# Editing a minibinder against a YCII-related domain protein

The target is a bacterial YCII-related domain-containing protein.

Target sequence: MRYVLFYESADDVMPLAMQHFPAHQAHWQPFAEAGTLLGIGTFGDPQTEGSMAIFRTREAAEEFARADPFVLNGVVKNWVVRAWDDAMST

Starting binder sequence: SVYVSPLEFEFDYKTKGKKIPIELEAKFDEDDDLVNIKYSIDGEDYEIKFDYSLKVKGKRIKKKEVEEIFKNPSNESLKELWKLLW

The predicted pose of the binder on its target:
């Protein structure tokens, strides 16, 4: 079982995202190093399609979102965690 | 450390009838890997460093990718940059 954190971008987000990029990148590094963050990236158009990250646990996904500078500073206007059963994972 | 010549860009980000000045400098190592971005947004300065020695690290970003993104600097360039930096 994996847990997917979906981010919805705020309107006209790019200047605000660039303002908070240094803090956001520092935020996800410890989760990746701990092995709880398995993947992170944008969809094809981050403004209209948002982004997502994959976690080993719901707890890690929610902890990540609640402390993410992008969430705290309004780069992300909404987030949700969905359980995802990866049929191809080994 | 040894690096290739940096790339420098400036343009106005256009939003809601106004313009936000953007300036950006990208620095690369001998392998053309992006190692540093310094930028200003409306006069406020920011910096991202890339450390490829970390246990878990982001994708290596090449000078050619940055050149392509900023060949015609615009709002779209920042969106494309976000996709690489995430």
């Amino acid at each position: 079982m994996r847990y997917v954190l979906f981010y919805e971008s705020a309107d006209d987000v790019m200047p605000l995202a660039m303002q908070h990029f240094p803090a956001h990148q520092a935020h996800w590094q410890p989760f990746a190093e701990a092995g709880t963050l398995l993947g992170i990236g944008t969809f094809g158009d981050p403004q209209t399609e948002g982004s997502m990250a994959i976690f080993r646990t719901r707890e890690a996904a929610e902890e990540f979102a609640r402390a993410d500078p992008f969430v705290l500073n309004g780069v992300v206007k909404n987030w949700v965690v969905r359980a995802w059963d990866d049929a191809m994972s080994t | 450390s040894v690096y290739v010549s940096p790339l420098e860009f400036e343009f106005d980000y256009k939003t809601k009838g106004k313009k936000i000045p953007i300036e950006l400098e990208a620095k690369f190592d001998e392998d053309d890997d992006l190692v540093n971005i310094k930028y200003s947004i409306d006069g406020e300065d920011y910096e991202i460093k890339f450390d490829y020695s970390l246990k878990v690290k982001g994708k290596r970003i090449k000078k050619k990718e940055v050149e392509e993104i900023f060949k015609n600097p615009s709002n779209e360039s920042l969106k494309e940059l976000w996709k690489l930096l995430w």

All structures and binding outcomes here are computed predictions, and none has been measured.

## V56H

What happens when V56H puts histidine in a binder loop?

Predicted affinity is about the same, so the starting design remains the current lead. Histidine keeps valine's contact with target Ala32, while the backbone hydrogen bond to target Gln29 disappears at little apparent cost.

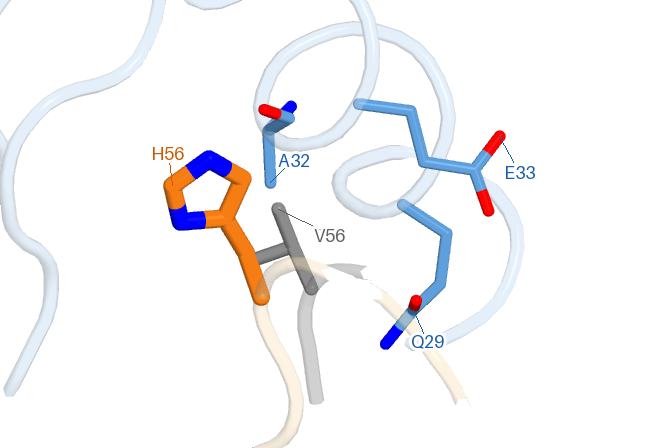
V56H beside target Gln29, Ala32 and Glu33, with the old side chain gray, the new one orange and target residues blue. Dashes in these pictures mark polar contacts in a single prediction; the text counts only contacts that most of the models share.

## G58F

Does G58F, adding a ring to a binder loop, make a difference?

The calculation is essentially indifferent, and the edit is dropped. Phenylalanine rests against target Trp28, which glycine only grazes, but the added contact brings no clear benefit.

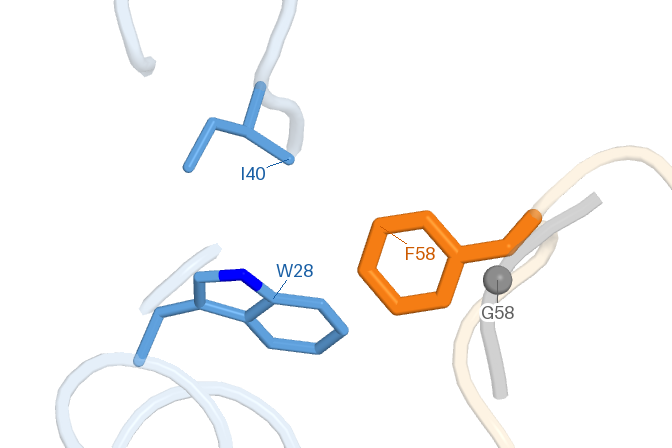
G58F near target Trp28 and Ile40.

## E47R, F50A and L54F

How does the binder fare with E47R and F50A in strand 4 and L54F in a loop?

Predicted affinity falls, and the variant is set aside. The original residues brush target Pro22, Gln25 and Gln29, respectively. Afterward, only Ala50 keeps a faint contact, now with target Met18. Binder Ile41 and Tyr46 also stop packing against target Gln19, so the cost may be indirect.

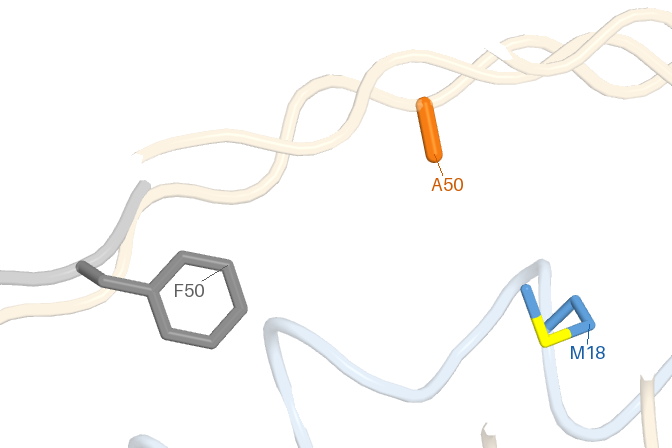
F50A near target Met18, with the old binder laid onto the new pose.

## I37L, F50R and W86S

What follows from the strand edits I37L and F50R, together with W86S at the binder's C terminus?

Predicted affinity is higher, and this variant becomes the current lead. Position 37 makes no lasting contact either way, and position 50 still only skims target Gln25. Trp86 lies against target His24, Ile40, Gly41, Thr42, Ser51 and Phe70, whereas serine keeps just Gly41. Elsewhere, binder Ile41 gains target Pro15 and binder Leu85 gains target Met18. This packing may compensate, but no single edit can be credited.

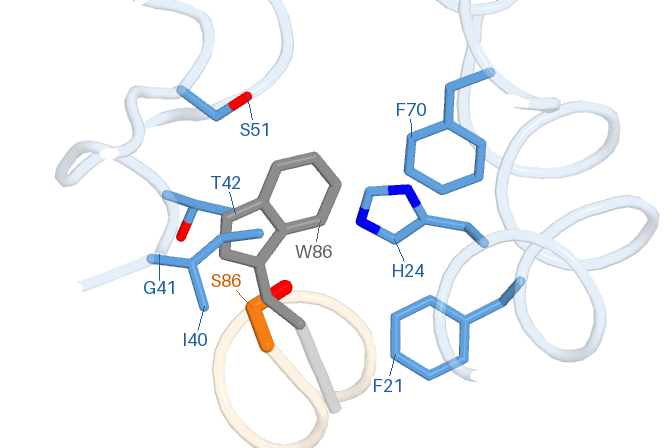
W86S among target Phe21, His24, Ile40, Gly41, Thr42, Ser51 and Phe70.

## K79R

K79R preserves a positive charge in binder helix 2. How does the calculation respond?

It strongly disfavors the edit, so lysine stays. Lys79 forms a salt bridge with target Asp45 and packs along Met14, Asp45 and Pro46. Arginine retains the bridge but packs only against Met14, and binder Ser86 loses target Gly41. The broad guanidinium group may fit poorly here despite its matching charge.

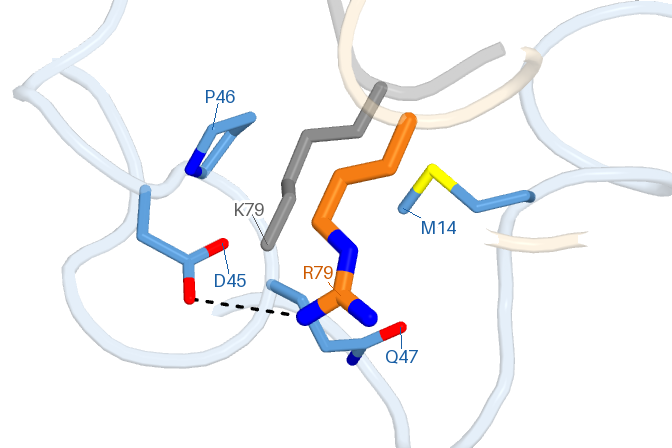
K79R beside target Met14, Asp45, Pro46 and Gln47.

## Y46F, I48K and K79L

What if Y46F and I48K in strand 4 accompany K79L in helix 2?

Predicted affinity falls sharply, and none is kept. Binder positions 46 and 48 lose their hold on target Gln19 and Phe21, respectively. Leu79 keeps target Pro46 but cannot pair with Asp45, and the pose shifts. Charged lysine is plausibly a poor substitute for isoleucine beside an aromatic ring, though the three effects cannot be separated.

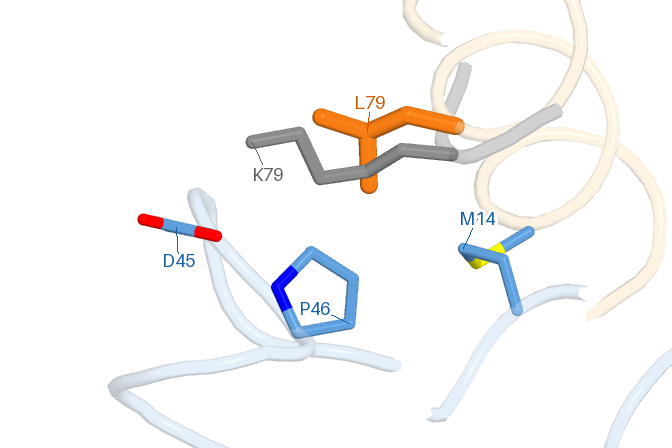
K79L beside target Met14, Asp45 and Pro46.

## K49I, R50G and L81I

Where do K49I and R50G in strand 4, plus L81I in helix 2, leave the design?

Its predicted affinity is lower, so the current lead stands. Positions 49 and 50 disengage from target Gln25, giving up a backbone hydrogen bond from Lys49. Ile81 hardly reaches target Met18, against which leucine packs. Binder Ile41 and Leu85 lose Met18 too, which may outweigh new contacts such as that of binder Trp82 with the same methionine.

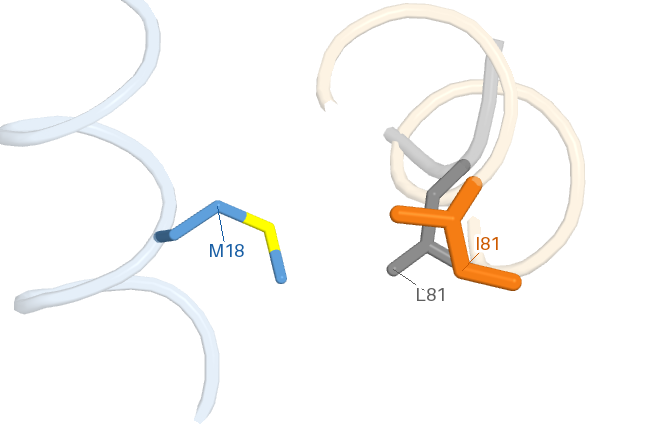
L81I next to target Met18.

## V56L and K83T

How do the loop edit V56L and the helix 2 edit K83T perform together?

The pair is disfavored by the calculation and discarded. Leu56 keeps target Trp28 and trades Gln29 and Glu33 for Ala32 and Leu37. Lys83 hydrogen-bonds to the backbone of target Gly44 and packs against Gly44 and Pro46, while the shorter threonine only brushes that region. Lost reach is a plausible cause.

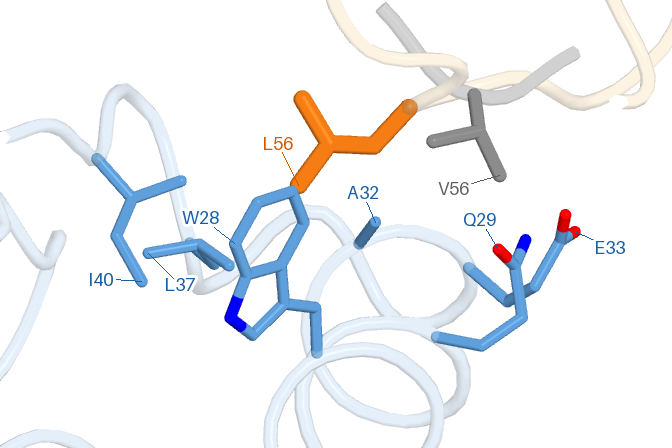
V56L among target Trp28, Gln29, Ala32, Glu33, Leu37 and Ile40.

## T15R, I41Y and Y46Q

What comes of T15R, I41Y and Y46Q, in binder strands 1, 3 and 4?

Predicted affinity is much lower, leaving the current lead in place. Arg15 replaces threonine's hydrogen bond to target Asp12 with a salt bridge. However, Tyr41 keeps only target Pro15, losing Met18 and Gln19, and Gln46 scarcely meets target Gln19. The thinner packing on this target helix probably outweighs the new charge pair.

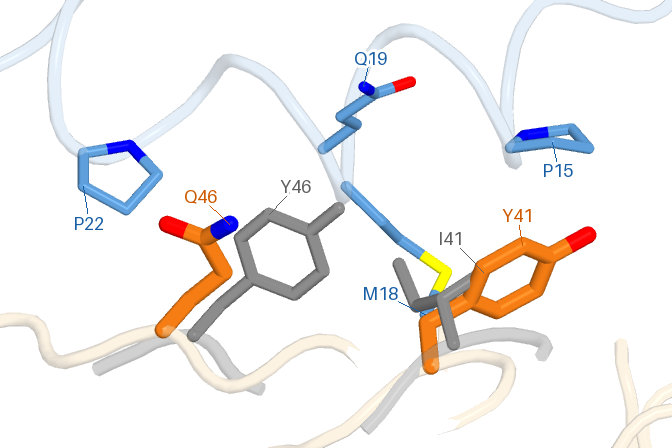
I41Y and Y46Q facing target Pro15, Met18, Gln19 and Pro22.

## Y39L

What is the effect of Y39L alone, in binder strand 3?

Predicted affinity falls steeply, so tyrosine is retained. Both side chains contact target Met18, but only tyrosine can hydrogen-bond to its backbone. Binder Ile41 also loses target Pro15. These losses suggest that tyrosine anchors the sheet in a way that leucine's hydrophobic contact cannot.

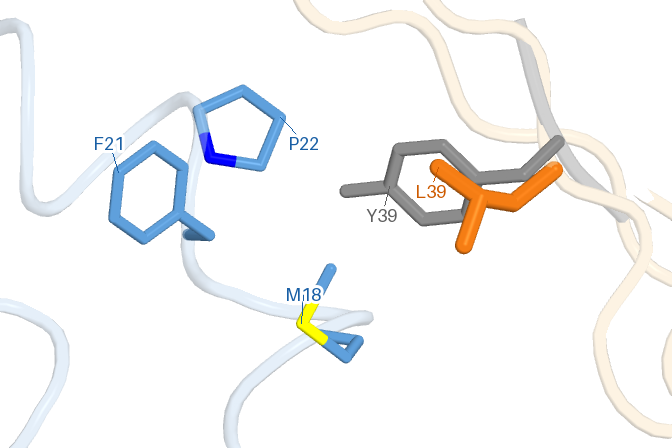
Y39L beside target Met18, Phe21 and Pro22.

## F9V and T15R

How does T15R fare when paired with F9V, also in strand 1?

Predicted affinity rises, and both edits enter the current lead. Position 9 has no stable target contact before or after. Thr15 hydrogen-bonds to target Asp12, and Arg15 bonds to that residue's backbone. A long, positive side chain may suit this acidic spot, although an indirect contribution from Val9 remains possible.

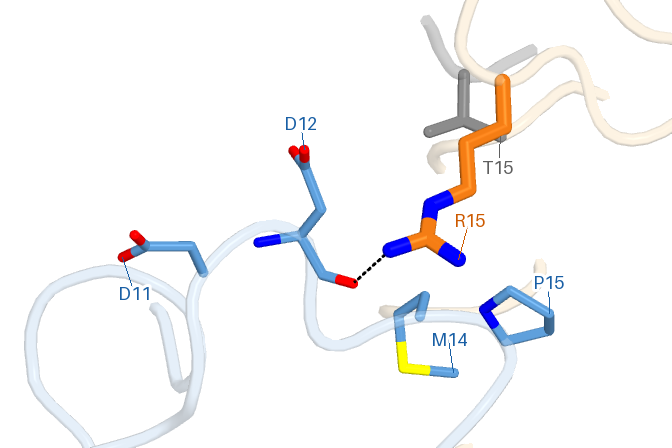
T15R near target Asp11, Asp12, Met14 and Pro15.

## R15W, I20W and I48Q

What do R15W, I20W and I48Q do in strands 1, 2 and 4?

The calculation heavily disfavors them, and they are dropped. Trp15 still hydrogen-bonds to target Asp12 but carries no charge, while Trp20 keeps isoleucine's contact with target Pro15. Gln48 exchanges packing against target Phe21 and Pro22 for a hydrogen bond to Gln25. Either the missing charge or the missing nonpolar contact could contribute.

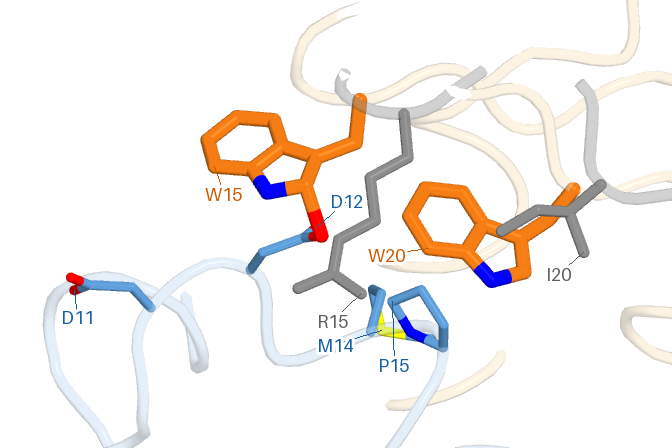
R15W and I20W near target Asp11, Asp12, Met14 and Pro15.

## I41W and K79V

I41W enlarges a strand 3 residue while K79V shortens one in helix 2. What is the net result?

Predicted affinity holds roughly level, and the current lead is unchanged. Trp41 keeps target Pro15 and Met18 but loses Gln19. Val79 gives up the salt bridge to target Asp45 and lies against Met14 and Pro46. That bridge therefore seems dispensable in this combination, though the edits may offset each other.

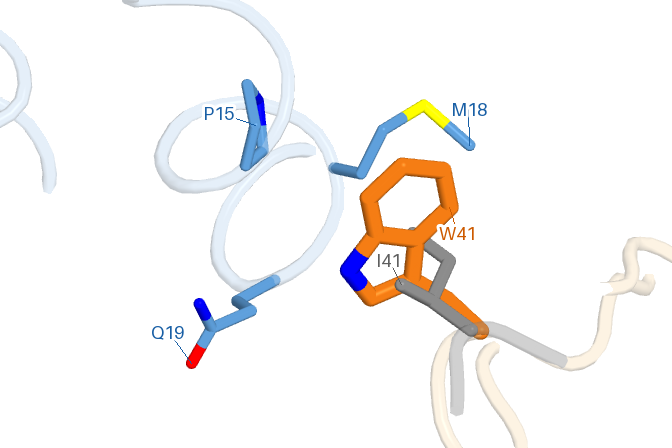
I41W facing target Pro15, Met18 and Gln19.

## W82Y

Does swapping aromatic rings through W82Y matter in helix 2?

The edit is favored by the calculation and joins the current lead. Like tryptophan, Tyr82 nestles among target Met14, Ala17, Phe21, Thr42, Pro46 and Phe70, but it trades Val13 for Met18. Binder Arg50 also gains a hydrogen bond to target Gln25. The smaller ring may settle more comfortably into this largely nonpolar pocket.

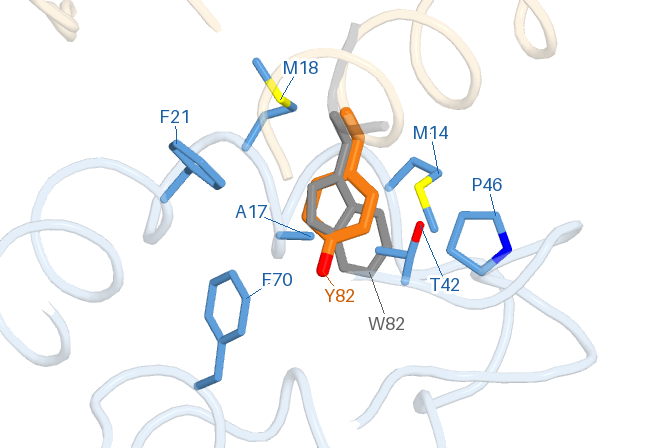
W82Y among target Met14, Ala17, Met18, Phe21, Thr42, Pro46 and Phe70.

## V2K, Y39L and R50L

What happens when V2K, near the binder's N terminus, joins the strand edits Y39L and R50L?

This variant has lower predicted affinity and is not carried forward. Position 2 makes no lasting target contact in either form. Leu39 again touches target Met18 without bonding to its backbone, and Leu50 loses arginine's hydrogen bond to target Gln25. The direction agrees with Y39L alone, though the contacts do not explain the smaller drop.

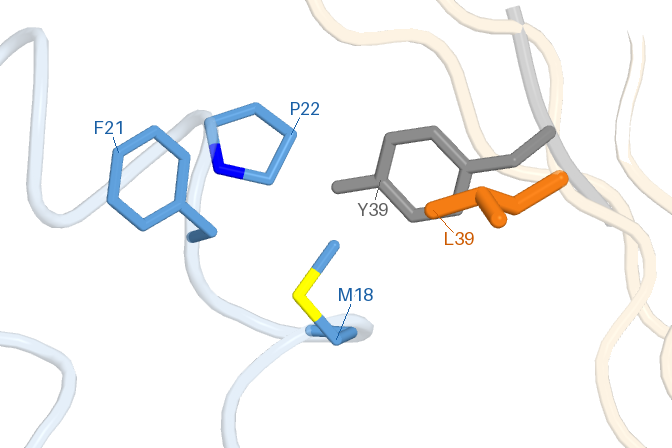
Y39L with target Met18, Phe21 and Pro22.

## Y82S and K83E

How do the neighboring helix 2 edits Y82S and K83E affect the binder?

Predicted affinity is far lower, and both are rejected. Of tyrosine's pocket contacts, serine keeps only target Met14 and Met18. Glu83 loses lysine's hydrogen bond to the target Gly44 backbone and brings a negative charge close to target Asp45. An underfilled pocket and charge repulsion are both likely costs.

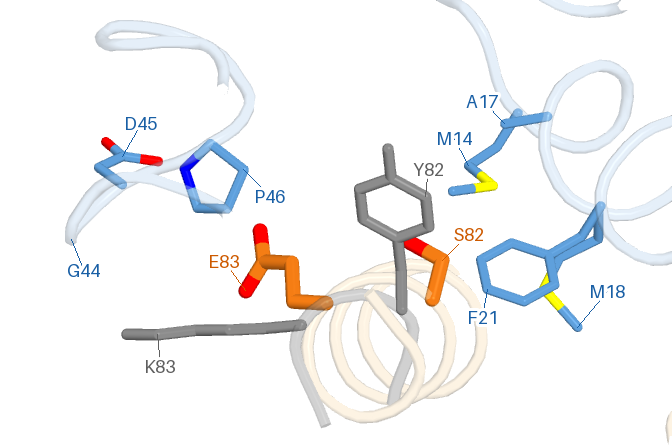
Y82S and K83E among target Met14, Ala17, Met18, Phe21, Gly44, Asp45 and Pro46.

## Y13F and R15H

What does the calculation make of Y13F and R15H in strand 1?

It disfavors the pair by a wide margin, so the current lead stays. Phe13 packs against target Met14 and Pro15 but lacks the hydroxyl that bonds to Asp12. His15 touches target Pro15, giving up the salt bridge and backbone hydrogen bond that Arg15 makes with target Asp12 in the current lead. Extra packing apparently cannot replace these polar links.

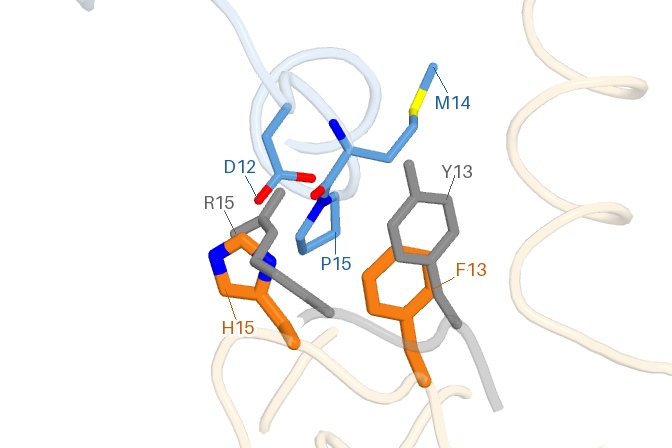
Y13F and R15H beside target Asp12, Met14 and Pro15.

## What this target wants from a binder

The best design overall carries F9V, T15R, I37L, F50R, W82Y and W86S. Its predicted affinity is much higher than that of the start, and its interface is modelled with confidence.

Final binder sequence: SVYVSPLEVEFDYKRKGKKIPIELEAKFDEDDDLVNLKYSIDGEDYEIKRDYSLKVKGKRIKKKEVEEIFKNPSNESLKELYKLLS

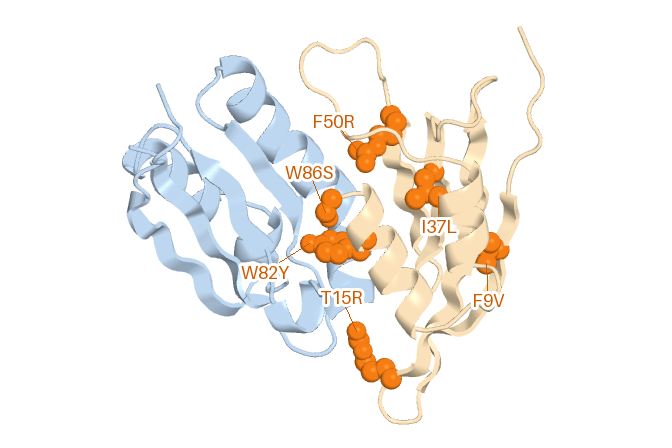
The final complex, with the target pale blue, the binder pale orange and side chains that differ from the start as orange spheres.

The predictions favor a nonpolar center. Binder position 82 suits an aromatic ring, tyrosine more than tryptophan, in the pocket around target Met14, Phe21 and Phe70. Binder Leu78, Leu81 and Leu85 surround target Met18. From the sheet, binder Ile20, Ile41, Tyr46 and Ile48 cover target Pro15, Met18, Gln19 and Phe21.

Around that center, they favor well-placed polar groups. The clearest case is binder Tyr39, bonded to the backbone of target Met18. Evidence from combined edits also supports binder Tyr13 and Arg15 at target Asp12, binder Arg50 at target Gln25, and binder Lys83 at the backbone of target Gly44. Lysine suits binder position 79, although valine is tolerated alongside I41W.

The predictions argue most directly against leucine at 39 and arginine at 79. They also disfavor combinations that shrink residue 82 while placing an acid near target Asp45, make position 48 polar, thin the packing around target Met18, or remove the hydrogen bonds to target Asp12.